# Reading a minibinder's interface with an OB-fold protein

The target was a ChsH2 C-terminal OB-fold domain-containing protein from Verticiella, possibly a single domain of it. Its site ran across several strands and their neighbouring loops, mixing hydrophobic side chains with polar and charged ones. All structures and binding outcomes here came from computational prediction, not measurement.

Target sequence: MTQPADPVQPAMYVDAGDGTLDLLFLECGHCGSLSFPASAYGCRQCGAPAEAGRTARRPGRARLRQFATVHQNLSPALPAPYVVGELELAPGLVEEGVLGVADEAGLQPGMAMRAVPVTTADGRYACRFVPAGEAA

Starting binder, 84 residues: GPPELDLSEEEAEEFGEEIYEEGKKEADDPDEPNAKLLRVLEEDGSEKFYVLRRPKDKTADPYRIKEEHADYFEELLGSSYLIL

Predicted complex (target, then binder):
């Protein structure tokens, strides 16, 4: 039996098995707030250390805020050009993700987005955020 | 990718002030500049740090900065991880 493919960023997401990705958060044991990624050193809300929390796995849903096209490679796994979006993953929890789009056409602030896997050249999977539609 | 800027502490502060002020002029919210510290987590567990500018009429302008300046830029601009 072949082993499941590995994520490029194992602290940030995992294959949900249904064509989407789940995101991995640190859930604070003191206040219950989510921090990102699961390997965060402590709670973004109350400052409790990471040892007081646990990994929380959630569907890879996000709301798109700002976005722009990047023309420089910020990682060997990410050849330019690509669109980077500012994504609200939970209330007040904002990170950046690579959007699974060819260009900025059709993107609007406030769009619902969903994390999906894309296979990299070495057989691992990376994360892209694609438009999810309002019904999701 | 972009080469790491070799800035002194004073030069990093001057650069940050310029980025913050320029970002405020372009932002819809004057208290929220159009720039942030972007953290790129590498496969070996290390991080690369960039100041990512999002000018209204231009593509993003990432500037790679030294790890020793990351706390300053995070405090000034806020930070996010880049999910790859």
């Amino acid at each position: 039996m072949t082993q499941p493919a590995d994520p490029v960023q194992p602290a940030m997401y995992v294959d949900a098995g249904d064509g989407t990705l789940d995101l991995l958060f640190l859930e604070c044991g003191h206040c219950g707030s989510l921090s990102f990624p699961a390997s965060a050193y402590g709670c973004r809300q109350c400052g409790a250390p990471a040892e007081a929390g646990r990994t929380a796995r959630r569907p890879g849903r996000a709301r798109l805020r700002q976005f722009a096209t990047v023309h420089q490679n910020l990682s060997p796994a990410l050849p330019a050009p690509y669109v980077v979006g500012e994504l609200e993953l939970a209330p007040g929890l904002v990170e950046e993700g690579v959007l699974g789009v060819a260009d900025e056409a059709g993107l609007q602030p406030g769009m619902a987005m969903r994390a999906v896997p894309v296979t990299t050249a070495d057989g691992r999977y990376a994360c892209r955020f694609v438009p999810a539609g309002e019904a999701a | 990718g972009p080469p790491e800027l070799d800035l002194s502490e004073e030069e990093a502060e001057e650069f940050g002030e310029e980025i913050y002020e320029e970002g405020k002029k372009e932002a819809d919210d004057p208290d929220e500049p159009n720039a942030k510290l972007l953290r790129v987590l590498e496969e070996d567990g290390s991080e690369k740090f960039y100041v990512l500018r999002r000018p209204k009429d231009k593509t993003a302008d990432p500037y790679r900065i030294k790890e020793e300046h990351a706390d300053y830029f995070e405090e000034l601009l806020g930070s996010s991880y880049l999910i790859l």

The binder's fourth strand paired with the target backbone at E96, and its third strand did so at target T69. Side chains from its first and second strands also reached the site. Each round placed one binder mutation on the template, meaning the best design so far.

## The strands around target E96

In round 1, L38A was, as I read the prediction, a non-event for binding. The leucine, on the first strand, had rested against target E96, whereas the shorter alanine made no lasting contact. Other contacts shifted, but the leucine itself appeared dispensable, and the template stayed unchanged.

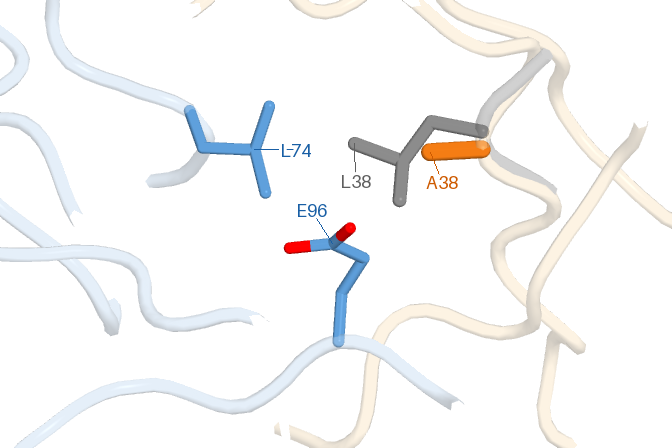
L38A with target L74 and E96; close-ups show the old side chain in gray, the new one in orange and target residues in blue. Dashes in these pictures mark polar contacts in a single prediction; the text counts only contacts that most of the models share.

In round 2, I83K was expected to weaken binding severely. The isoleucine, on the fourth strand, had nestled among target Y13, F36, C127 and F129 while its backbone paired with E96. The lysine variant could not be placed reliably on the target and was dropped. Burying a charge in that hydrophobic pocket was probably too costly.

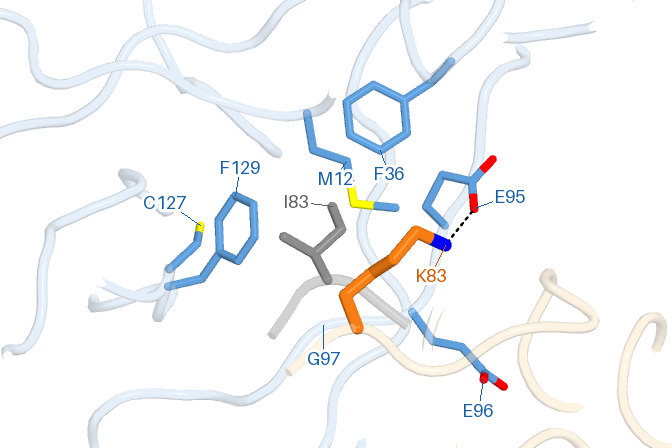
I83K with target residues including F36, E96, C127 and F129.

## The target strand around T69

The N34L variant of round 3 was modelled as binding about as well as the template. Asparagine and leucine alike only grazed target Q66 from this binder loop, so the added hydrophobic surface presumably had little to cover.

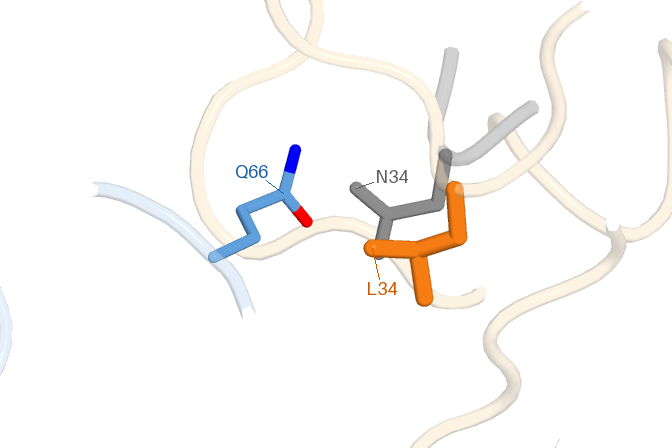
N34L with target Q66.

Round 4 brought R54A, and the predicted outcome was essentially no change. From the second strand, the arginine had lain along target Q66, F67 and A68 and formed a salt bridge with E96. Alanine merely brushed A68. Surface salt bridges often contribute little, because both charges are also well accommodated in water, which may explain the tolerance.

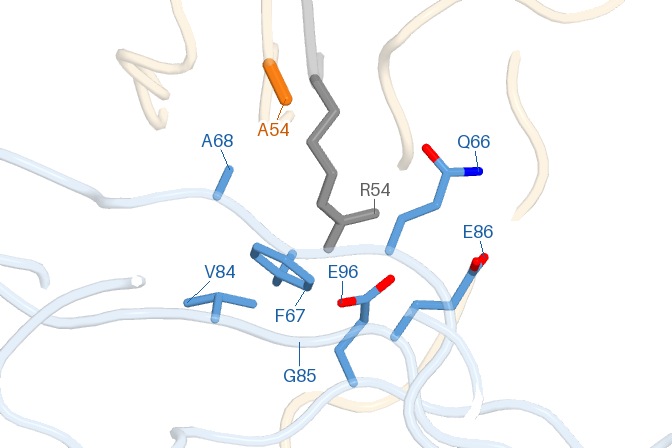
R54A with target residues including Q66, F67, A68 and E96.

The note on round 5, A60L, was that it seemed not to matter for computed binding. This third-strand position kept its backbone hydrogen bond with target T69, and leucine added contact with A68. Binder R54 meanwhile lost touch with target F67 and A68, so the changes may have cancelled.

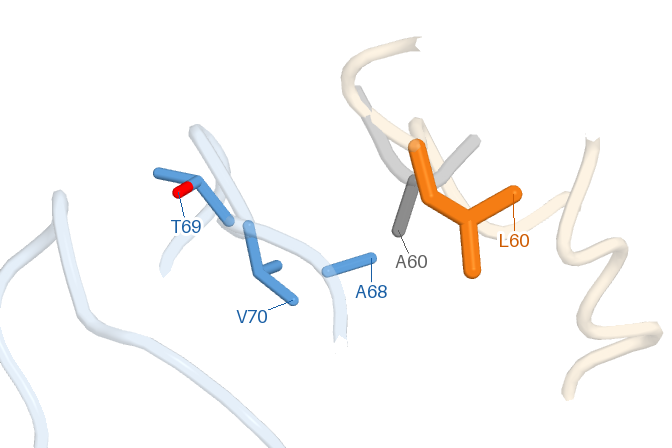
A60L with target A68, T69 and V70.

In round 6, P62I seemed to help predicted binding, and the variant became the template. The third-strand proline had touched target Q72 and L74. Isoleucine gave up L74 but stayed against Q72 and added a hydrogen bond to it through its own backbone. Proline lacks an amide hydrogen and restricts backbone shape, so replacing it plausibly let the strand engage better. Other shifts, including a new salt bridge from binder R54 to target E86, may have contributed.

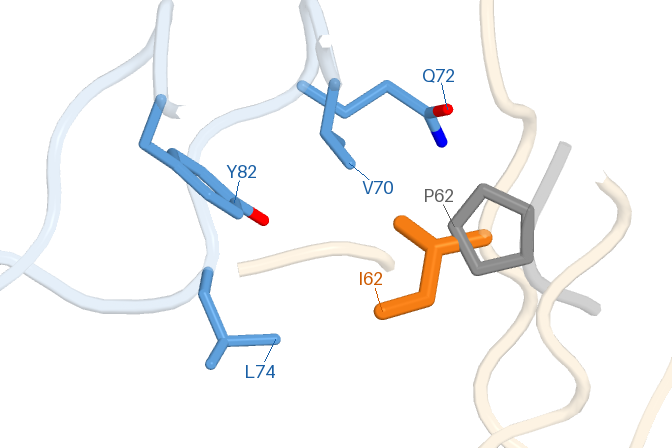
P62I with target V70, Q72, L74 and Y82.

## The helix and the interface rim

To my eye, K25E in round 7 made no real difference to predicted binding. Neither lysine nor glutamate held a contact with the target from this spot on the first helix, and reversing the charge left the other contacts undisturbed.

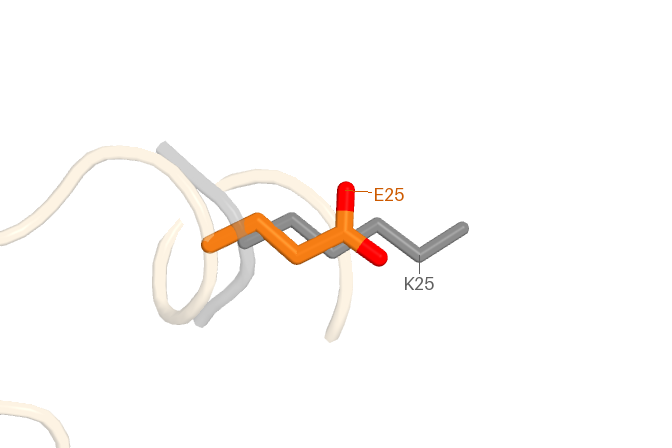
K25E, with no target residue near enough to draw.

S80A, in round 8, was expected to leave binding as it was. The fourth-strand serine had hydrogen-bonded to the backbone of target V94 and leaned on E95. Alanine kept only the E95 contact. The hydroxyl's bond was perhaps worth little more than one made with water.

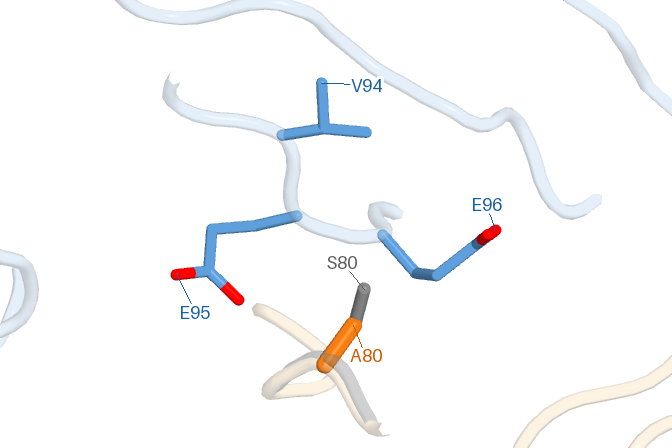
S80A with target V94, E95 and E96.

Against this target, the L41I variant of round 9 was computed to match the template. Both isomers reached target M12 from the first strand, suggesting that this contact was insensitive to where the side chain branched.

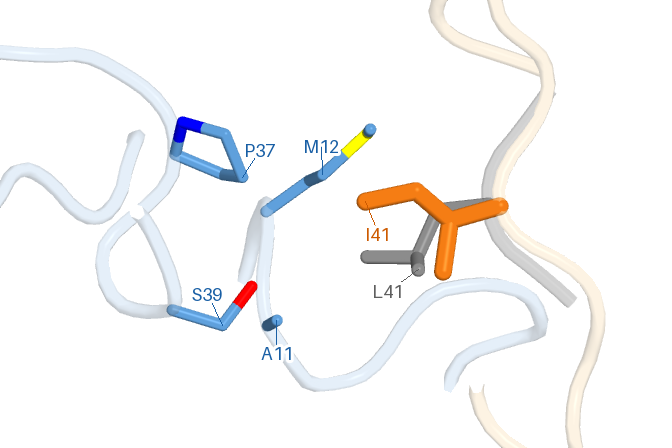
L41I with target A11, M12, P37 and S39.

Round 10 introduced P2N, with no appreciable change in modelled binding. Proline, in the N-terminal loop, had only skimmed target Q72, N73 and L74, while asparagine hydrogen-bonded to the N73 backbone. Elsewhere the binder gained some packing and lost its R54 salt bridge to target E86. The mutation was not kept.

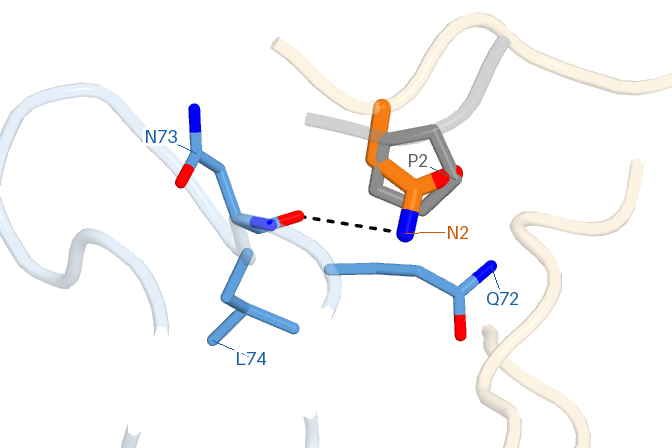
P2N with target Q72, N73 and L74.

## The fourth strand and C-terminus

The verdict on L82K, in round 11, was that it seemed to hurt predicted binding. Leucine had sat against target E96 and G97. Lysine kept the backbone hydrogen bond to target Q9 but lay against L74 instead, and binder R54 and Y81 also lost some packing. Despite the nearby glutamate, lysine formed no salt bridge. The position apparently suited a nonpolar side chain lying across the target strand, and leucine stayed.

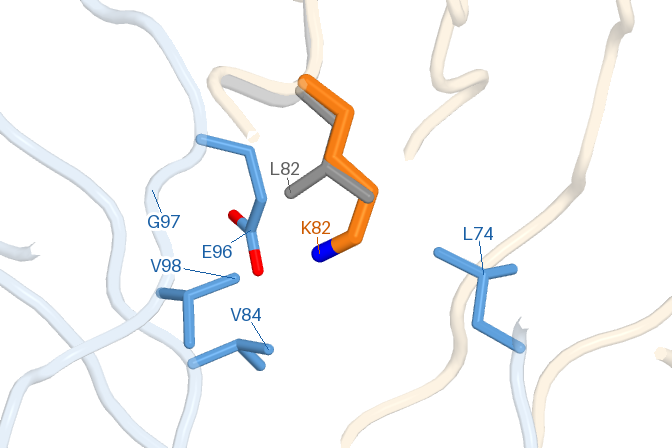
L82K with target L74, V84, E96, G97 and V98.

In round 12, L84Q seemed to do nothing to computed binding. The C-terminal residue kept its backbone hydrogen bonds to target Q9 and Y13, but lost contact with L74 and backbone pairing with C127. The chain end evidently tolerated a neutral polar side chain.

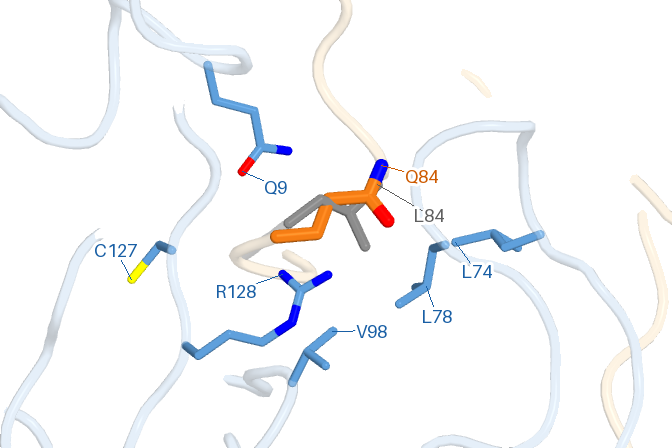
L84Q with target residues including Q9, L74 and C127.

As I saw it, L84M in round 13 was neutral for predicted binding. Methionine retained the bonds to target Q9 and Y13 and reached L78 as well as L74, though the C127 pairing disappeared. Since leucine, glutamine and methionine fared alike, their shared backbone bonds may have mattered more than the side chain.

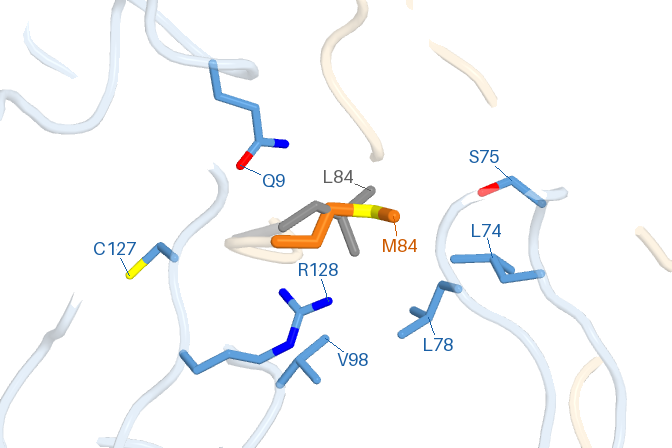
L84M with target residues including Q9, L74, L78 and C127.

Y81F, in round 14, was expected to leave binding about the same. Phenylalanine preserved the ring's contacts with target M12, P37 and E95, along with the backbone bonds to E95 and E96. The tyrosine hydroxyl therefore looked unnecessary, although the need for the ring itself went untested.

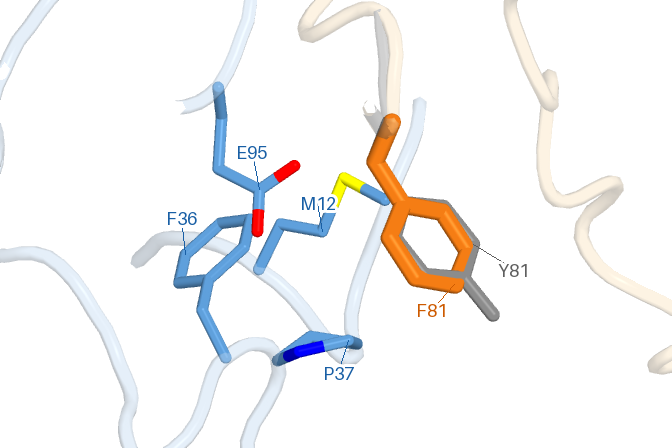
Y81F with target M12, F36, P37 and E95.

The I83F variant of round 15 was predicted to be about as good a binder as the template. Phenylalanine retained target Y13, F36, C127 and F129 and also reached M12, L23, L89 and G97. However, the template's backbone bond with target V98 was lost, and binder Y81 let go of target M12. Filling the pocket more fully may have come at the expense of the surrounding fit.

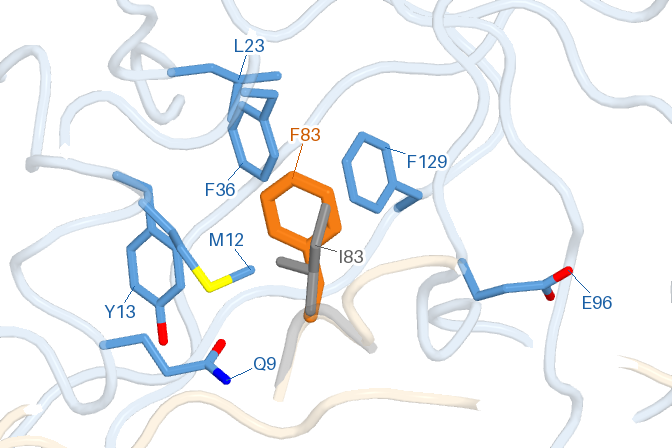
I83F with target residues including M12, Y13, L23, F36 and F129.

Round 16 made the mutation I83L, and modelled binding held steady. Leucine kept target F36, C127 and F129 but lost Y13 and the V98 backbone bond. Taken with the phenylalanine and lysine results, this suggested that the pocket demanded hydrophobic character more than an exact shape. Isoleucine remained in the template.

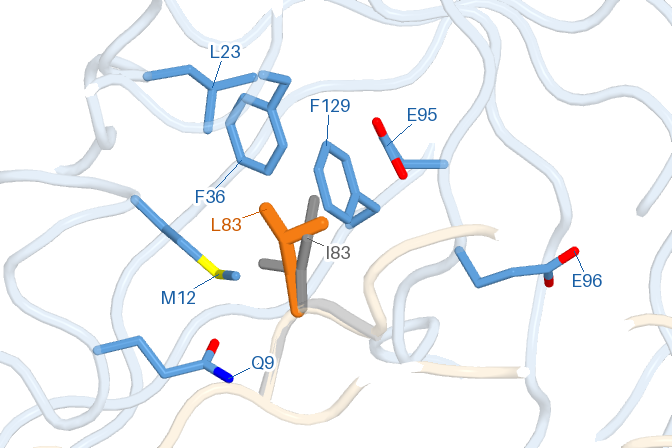
I83L with target residues including M12, L23, F36 and F129.

## The outer loops and second strand

The comment on P2S, in round 17, was that it appeared immaterial to predicted binding. Serine replaced proline's glancing contacts with a hydrogen bond to the backbone of target N73, as asparagine had. A bond from a chain end may only repay the cost of holding that end still.

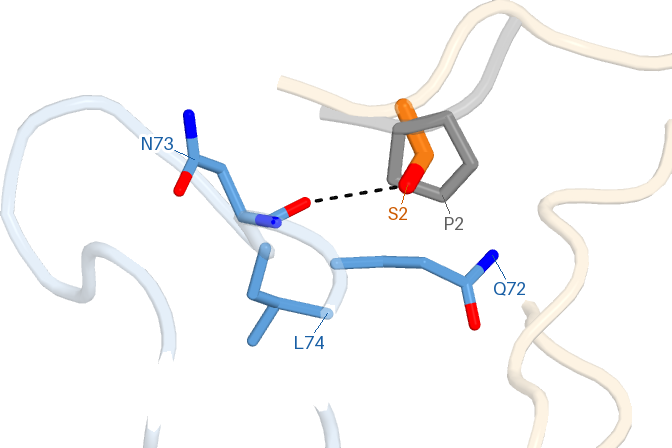
P2S with target Q72, N73 and L74.

In round 18, E32Y seemed to have no effect on computed binding. The loop glutamate had formed a salt bridge with target R65, while tyrosine found no consistent partner. This charge pair, too, appeared expendable.

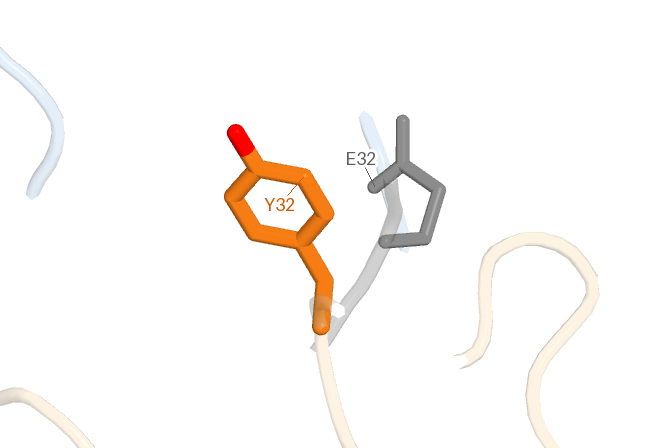
E32Y, with the old binder laid onto the new pose and no target residue near enough to draw.

In round 19, P55F was, by my reading, a gain for predicted binding, and it joined the template. Neither residue maintained contact with the target from this second-strand position, so direct contacts did not explain the result. Elsewhere, binder K58 gained backbone pairing with target T69, binder N34 hydrogen-bonded to target Q66, and binder P2 settled against target L74. Binder R54 lost its contacts with target F67 and E86. Removing proline may have let the neighbouring backbone adjust, but no variant separated that effect from adding phenylalanine.

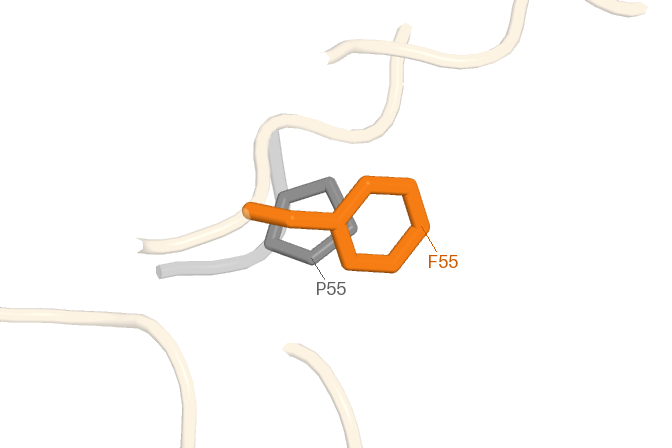
P55F, with no target residue near enough to draw.

## The whole interface

The best design carried P62I+P55F. Its predicted binding was far better than the starting design's, and its interface was modelled with confidence.

Final binder: GPPELDLSEEEAEEFGEEIYEEGKKEADDPDEPNAKLLRVLEEDGSEKFYVLRRFKDKTADIYRIKEEHADYFEELLGSSYLIL

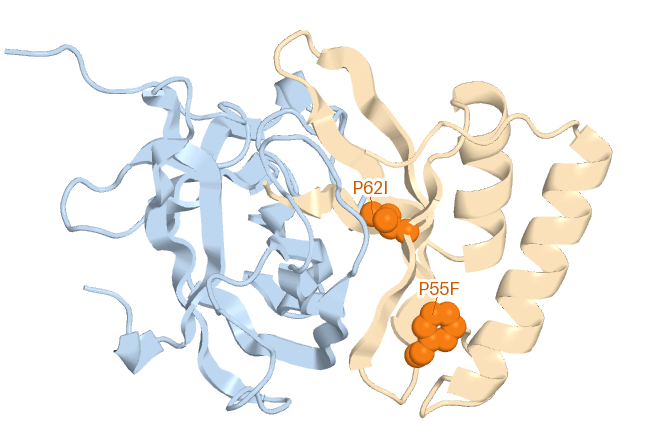
The final complex, with the target in pale blue, the binder in pale orange and the side chains changed by P62I+P55F as orange spheres.

The predictions favored a binder that met this target through backbone hydrogen bonds in two places. Binder Y81 and I83 paired with target E96, while binder K58 and A60 paired with target T69 and binder I62 bonded to target Q72 nearby. Both improvements replaced a strand proline with a hydrophobic residue, whereas replacing the loop proline at binder position 2 with polar residues brought no gain.

Among binder side chains, the predictions favored a hydrophobic residue at position 83, with isoleucine, leucine and phenylalanine all serving, and leucine at 82. Either aromatic ring tried at 81 was accepted, and 84 was permissive. Individual salt bridges and side-chain hydrogen bonds at the rim mattered little where tested, and extra contacts alone did not ensure better predicted binding. The clearest thing to avoid was lysine, and by inference other charged residues, at binder position 82 and above all at 83, which faced the target's pocket of Y13, F36, C127 and F129.